The target is the flagellar protein FliT from an unclassified Rheinheimera, possibly a single domain of it: MLADQQQLQQQICQFEALLAAEQYDEACKACVEIQQHLMLFQRQGNTADVADDIRALKSFFDVKIEELKKKLHQIQITVASLDQFRSNKVSEAYQKNIF

The starting design is a 94-residue minibinder: SINTFWIEVIIALVAEVGLVIVGIKMPHQGQDPEILEDVEEANELKDEIRELLDKLKKTDDPDESRDLRRRINRKLDRLFDVKDRINEKVDRRQ

Folding the sequences together gives this model.
């Protein structure tokens, strides 16, 4: 359990570094690993040890969602300036907020 | 109990982050109807998960909470499957 908390923290640090380096394929893999780790915590019901980390983690992902949506918006603007695109409904759908 | 709720919220946020990253990877997919259809399914799942999480936040009944968590987890599993399918289609078209 303690090793699991340290591993989650390492995964978060790696994810943030991959995003800063714009390595999005690797960032997707890191995102899957984080999700799998969180689902293990959820299924085992062993969440007391991570209470403060939960609040920090939510705040981290709230910030990252907004940063990534701004990046996506800038990419959409760049793509729309090219003659080959009239509308990008797929990109607009990705920007929809869930929380 | 409250920690469980926030873990489920964070898992949903991770799913949304994954979807946005996939969108960043495919800036030229424009009007692909197969990808748009899957993205619409993902958005429907996100809305359903949000509604279930709102209900879970408000309920004190342990049996109802357990049922809501099962339904949320099933929809989260589906959402990640849809995200993986979108990502595979994006990779194939790159």
């Amino acid at each position: 359990m303690l090793a699991d908390q340290q591993q989650l923290q390492q995964q978060i640090c790696q994810f943030e570094a991959l995003l800063a380096a714009e390595q999005y394929d690797e960032a997707c893999k890191a995102c899957v690993e984080i999700q799998q780790h969180l689902m293990l915590f959820q299924r085992q019901g062993n969440t007391a040890d991570v209470a403060d980390d939960i609040r920090a983690l939510k705040s981290f992902f709230d910030v990252k969602i907004e940063e990534l949506k701004k990046k996506l918006h800038q990419i959409q603007i760049t793509v729309a300036s090219l003659d080959q695109f009239r509308s990008n409904k797929v990109s607009e759908a990705y920007q929809k907020n869930i929380f | 109990s409250i920690n469980t709720f926030w873990i489920e919220v964070i898992i949903a946020l991770v799913a949304e982050v994954g979807l946005v990253i996939v969108g960043i990877k495919m800036p030229h997919q424009g009007q692909d109807p197969e990808i748009l259809e899957d993205v619409e399914e993902a958005n429907e799942l996100k809305d359903e998960i949000r509604e279930l999480l709102d209900k879970l936040k408000k309920t004190d009944d342990p049996d109802e909470s357990r049922d809501l968590r099962r339904r949320i987890n099933r929809k989260l599993d589906r959402l990640f499957d849809v995200k993986d399918r979108i990502n595979e289609k994006v990779d194939r078209r790159q």

The site is mostly helical. The binder's first helix lies along a largely nonpolar stretch of the target that includes F15, L38, I54, F61, I65 and L68, bordered by Q42, K58 and D25. Its second helix meets the target's tail, from K89 to F99, and its third touches Q35, Q42 and R43. Every structure here is modelled, and every verdict on binding is a prediction drawn from the modelled interface, with nothing measured.

Each step mutates the binder and is compared with the current lead, which at first is the starting design. What happens with K25R/F80W, which enlarges side chains on the first and third helices?

Result: predicted affinity is lower. R25 keeps the lysine's salt bridge to target D25 and its contact with Y24, while W80 adds a hydrogen bond to target Q35, which the phenylalanine already touches. The binder's loop also reaches target V79. However, binder E8, I10 and L13 lose their packing against target Q42, F61 and F99, respectively, and these losses may outweigh the gains.

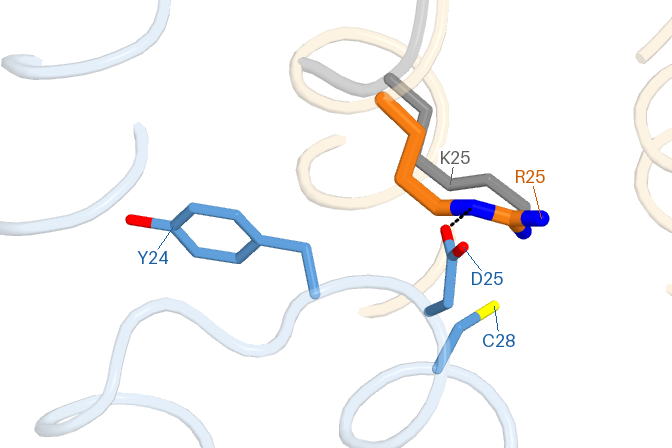
K25R near target Y24, D25 and C28, with the old side chain gray, the new one orange and target residues blue. Dashes in these pictures mark polar contacts in a single prediction; some don't hold up in repeat predictions, and the text doesn't count them.

How does the design respond to I7L/P27E, in the first helix and the loop after it?

Result: computed binding goes down sharply. In the lead, I7 rests against target Q42, T47 and I54, and P27 against I75. The variant has no reliable docked position, so neither mutation can be singled out.

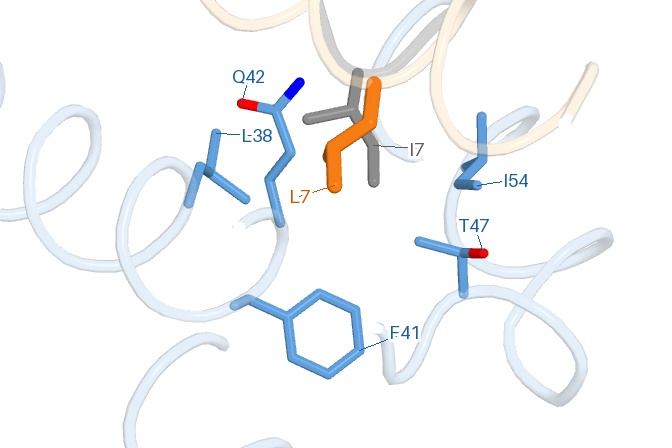
I7L with target L38, F41, Q42, T47 and I54.

What does F80W do alone?

Result: the variant is less likely to bind, by the model. F80 lies against target Q35, and with tryptophan there the binder's placement becomes uncertain. The larger ring is enough to set the design back, perhaps because it fits this spot less comfortably.

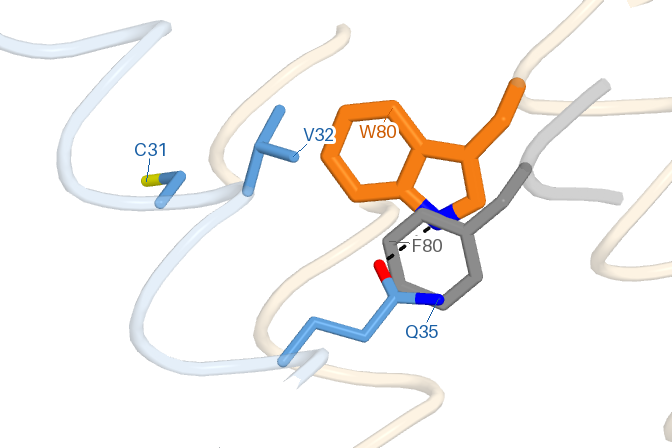
F80W beside target C31, V32 and Q35.

And if the tryptophan is paired with the loop mutation, as P27E/F80W?

Result: predicted affinity is lower than the lead's. The binder shifts, carrying residue 80 from target Q35 to I65 and K69. E27 finds no lasting partner to replace the proline's contact with target I75, and the first helix loses packing against target Q42 and F61. The original fit appears disturbed.

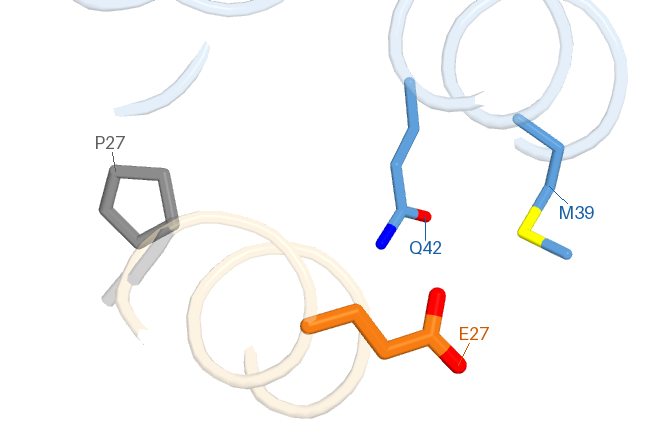
P27E with target M39 and Q42, the old binder overlaid on the new pose.

Can the loop take M26D/D32E, which adds one acid and lengthens another?

Result: computed binding falls steeply. M26 only grazes target V90 and Y94, and D32 grazes V90, yet the variant has no dependable pose. Such light contacts explain little, though the mutations might alter the loop's shape.

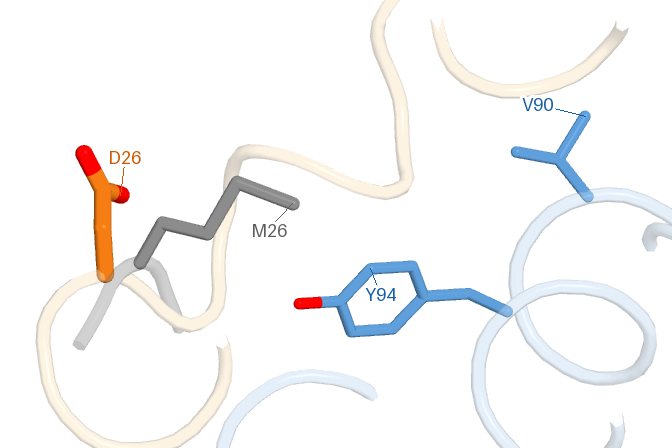
M26D near target V90 and Y94.

What about G18M/F80S, adding bulk to the first helix and removing it from the third?

Result: the model makes this variant far less likely to bind. G18 just brushes target C31, so methionine may lack room, while serine gives up the ring that meets target Q35. With no trustworthy placement, either explanation remains a guess.

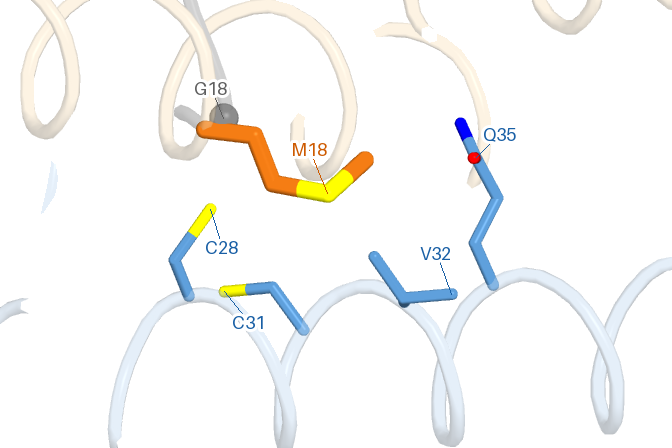
G18M facing target C28, C31, V32 and Q35.

What follows from E8Q, which turns an acid on the first helix into an amide?

Result: predicted affinity is much higher, and this variant becomes the current lead. Glutamine touches and hydrogen-bonds to target Q42 just as glutamate does. Elsewhere, binder L13 leaves target I65, and binder N43 loses a hydrogen bond to the backbone of target A93, so the contacts do not explain the gain. Plausibly, a neutral group is cheaper to shield from water beside an uncharged partner.

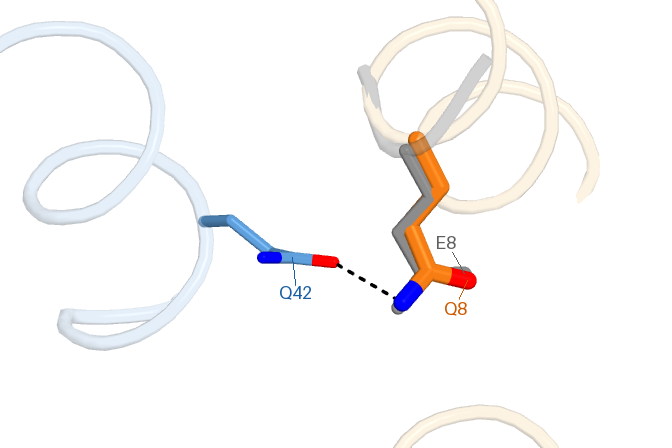
E8Q next to target Q42.

With Q8 in place, how does I7L/F80W fare?

Result: computed binding goes down a long way. Residue 7 trades target T47 and I54 for L38, F41 and Q42, and W80 touches target V32 as well as Q35. The second helix gains hydrogen bonds to the backbone of the target's tail, but binder L13 loses target F61. Tryptophan is a suspect, given its earlier showing alone, but this pair cannot settle the matter.

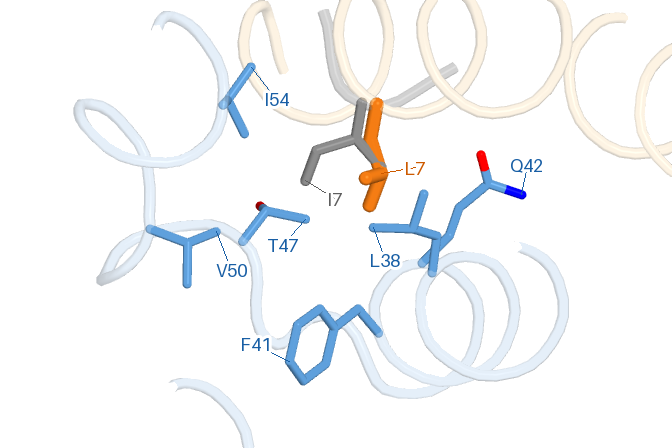
I7L among target L38, F41, Q42, T47, V50 and I54.

What comes of V20E/P27E, placing acids in the first helix and the loop?

Result: predicted affinity is far lower. V20 sits against target L68, K69 and L72. E20 keeps L68 and K69 but forms no salt bridge with the lysine. E27 retains target I75, adds L72 and hydrogen-bonds to Q76. The likely cost is charge pressed against nonpolar surface.

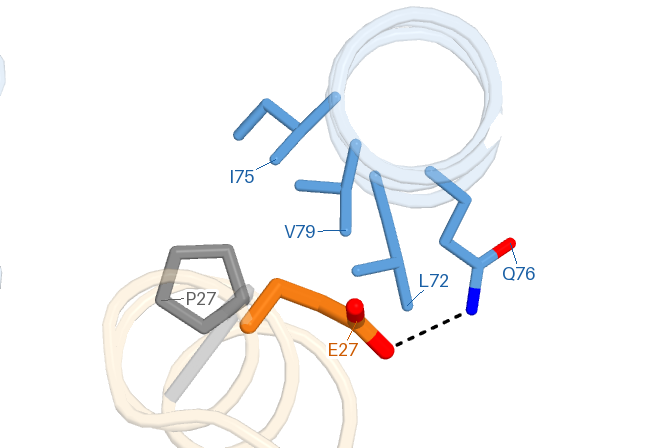
P27E alongside target L72, I75, Q76 and V79.

What does V20E do by itself?

Result: by the model, the binder is much less likely to bind, and its position is no longer well defined. This mutation therefore suffices for a large loss. Valine presumably suits the target's L68 and L72, whereas a carboxylate would shed water there with little in return.

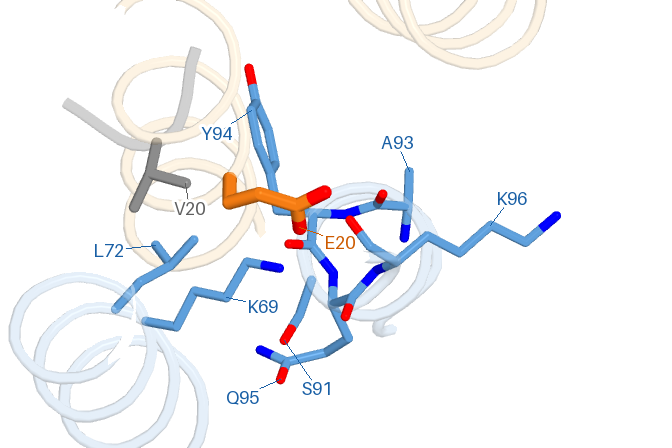
V20E overlaid on the earlier design's pose, with target K69, L72, S91 and A93 through K96.

How about V14L/L53K, on the first and second helices?

Result: there is a large drop in computed binding. L14 keeps the valine's contacts with target Q35 and F61 and reaches C31 and I34 too. K53 makes no consistent contact, whereas L53 leans on target F99. Losing that nonpolar pairing could be costly, but so could crowding at position 14.

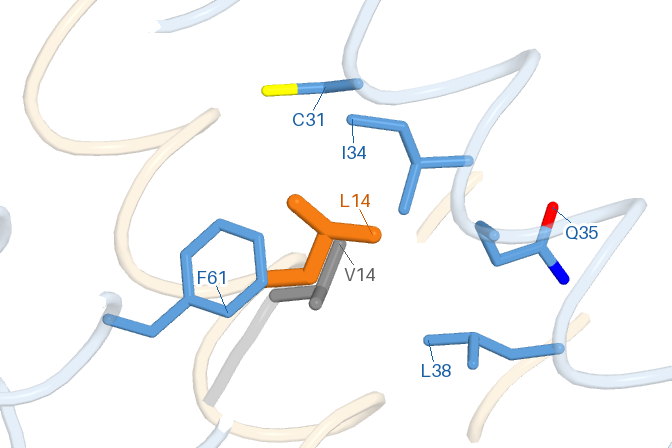
V14L with target C31, I34, Q35, L38 and F61.

What happens when I7L/I10V reshapes neighbouring turns of the first helix?

Result: predicted affinity is higher, and the current lead now carries both mutations along with E8Q. Residue 7 moves from target T47 and I54 to F41 and Q42. The smaller V10 keeps target L57 and K58 but releases I54, as does binder W6. Further along, binder L13 gains target K58 and binder V17 gains target F61. The helix seems to settle differently, perhaps because valine accommodates the leucine, though neither mutation is tested alone.

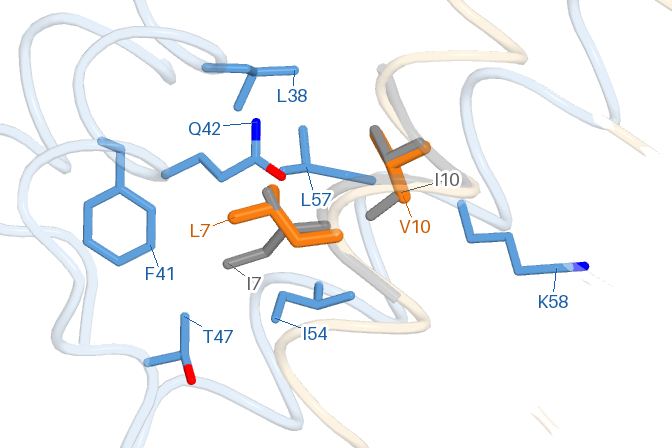
I10V and I7L with target L38, F41, Q42, T47, I54, L57 and K58.

Does A12K/F80Y, adding a charge to the first helix and a hydroxyl to the third, change the picture?

Result: the variant is far less likely to bind, by the model, and cannot be placed with confidence. A12 makes only glancing contact with target I98, and F80 meets Q35. A long, charged lysine may sit poorly by the nonpolar tail, but its effect cannot be separated from the tyrosine's.

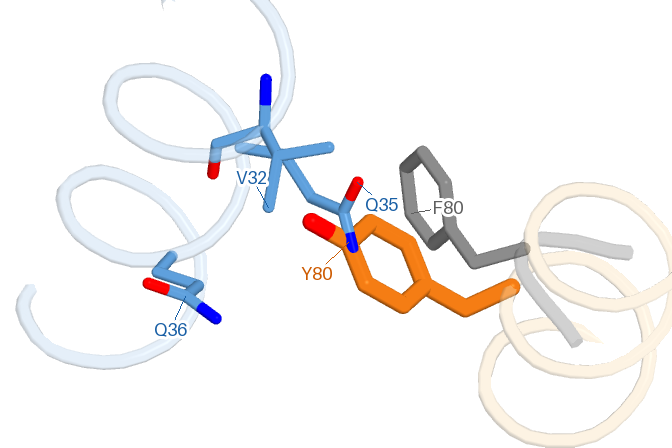
F80Y overlaid on the earlier design's pose, near target V32, Q35 and Q36.

What is the effect of K25M/K46R, replacing lysines on the first and second helices?

Result: computed binding goes down heavily. In the lead, K25 touches target Y24 and forms a salt bridge with D25, while K46 touches target I98 and hydrogen-bonds to the backbone of K96. The variant docks differently, with M25 against target I54 and K58 and R46 lacking a stable partner. These polar links may help fix the binder's orientation.

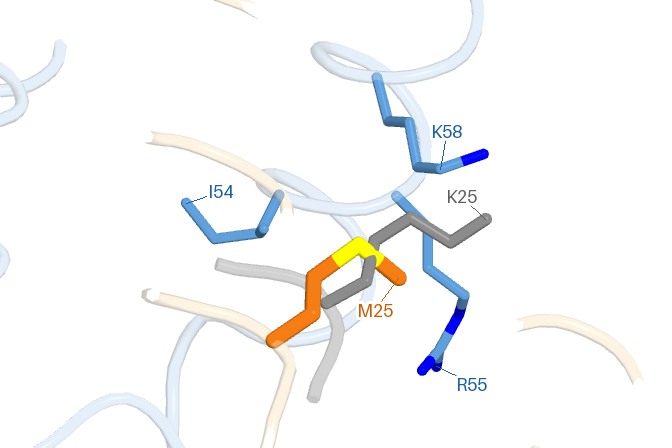
K25M with target I54, R55 and K58, the old binder overlaid on the new pose.

How does L13Y, an aromatic ring midway along the first helix, compare?

Result: predicted affinity is much lower. Tyrosine keeps the leucine's contacts with target K58, F61 and F99, adds I65 and hydrogen-bonds to D62. Meanwhile, contacts at the start of the helix rearrange, binder W6 loses target K58, and binder E16 loses target N97. The ring may win its new contacts by displacing its neighbours.

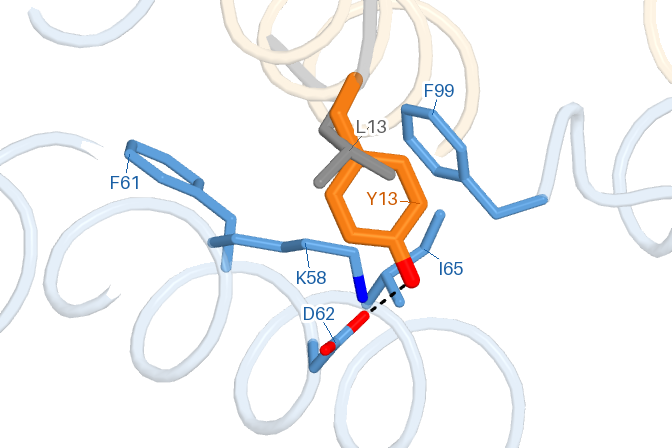
L13Y among target K58, F61, D62, I65 and F99.

What does I24W do near the end of the first helix?

Result: computed binding drops greatly, and no convincing pose emerges. I24 nestles among target Y24, L68, K71, L72 and I75. A pocket that suits isoleucine is probably too tight for tryptophan's rigid double ring.

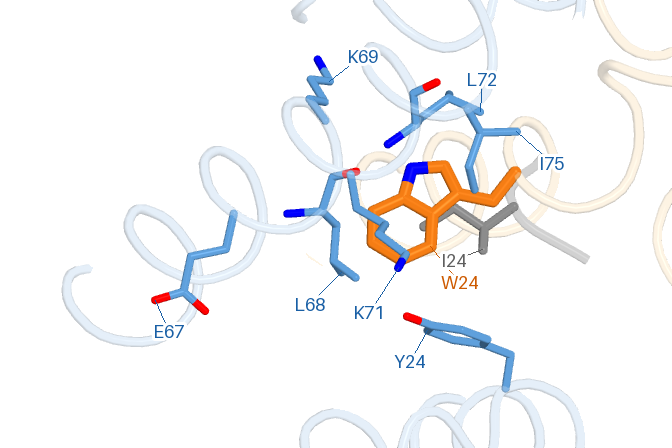
I24W overlaid on the earlier design's pose, with target Y24, E67, L68, K69, K71, L72 and I75.

The best design overall is I7L/E8Q/I10V, with a confidently modelled interface and much higher predicted affinity than the start: SINTFWLQVVIALVAEVGLVIVGIKMPHQGQDPEILEDVEEANELKDEIRELLDKLKKTDDPDESRDLRRRINRKLDRLFDVKDRINEKVDRRQ

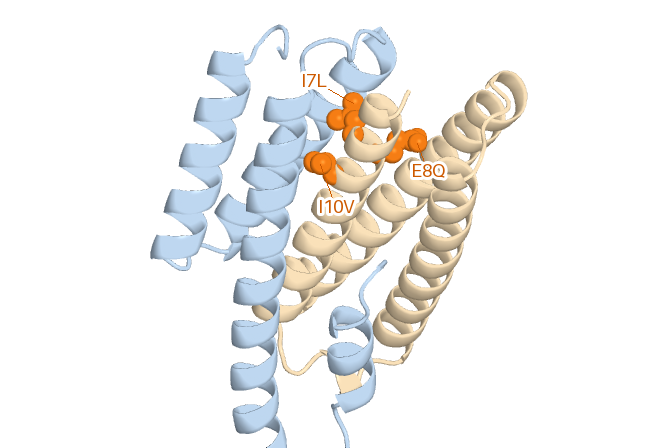
The final complex, with the target pale blue, the binder pale orange and side chains that differ from the start as orange spheres.

What, then, does this target want? The predictions favor a first helix lined with small to medium aliphatic side chains: L7 and V10, taken together, against target F41, Q42, L57 and K58; L13 and V14 against target F61; and V20 and I24 against target L68 and L72. Binder I11, V17 and I21 complete this face, though they go untested. Opposite target Q42, a neutral amide at position 8 is favored over an acid.

Around that core, the best models keep binder K25 paired with target D25, K46 and L53 against the target's tail, and F80 against Q35, although the evidence for the first three comes only from double mutations. The predictions argue against glutamate at position 20, tyrosine at 13 and tryptophan at 24 or 80, and no variant with an added acid in the loop improves. An extra contact or hydrogen bond is no guarantee of stronger predicted binding, and the models appear to favor side chains that leave the whole first helix well seated.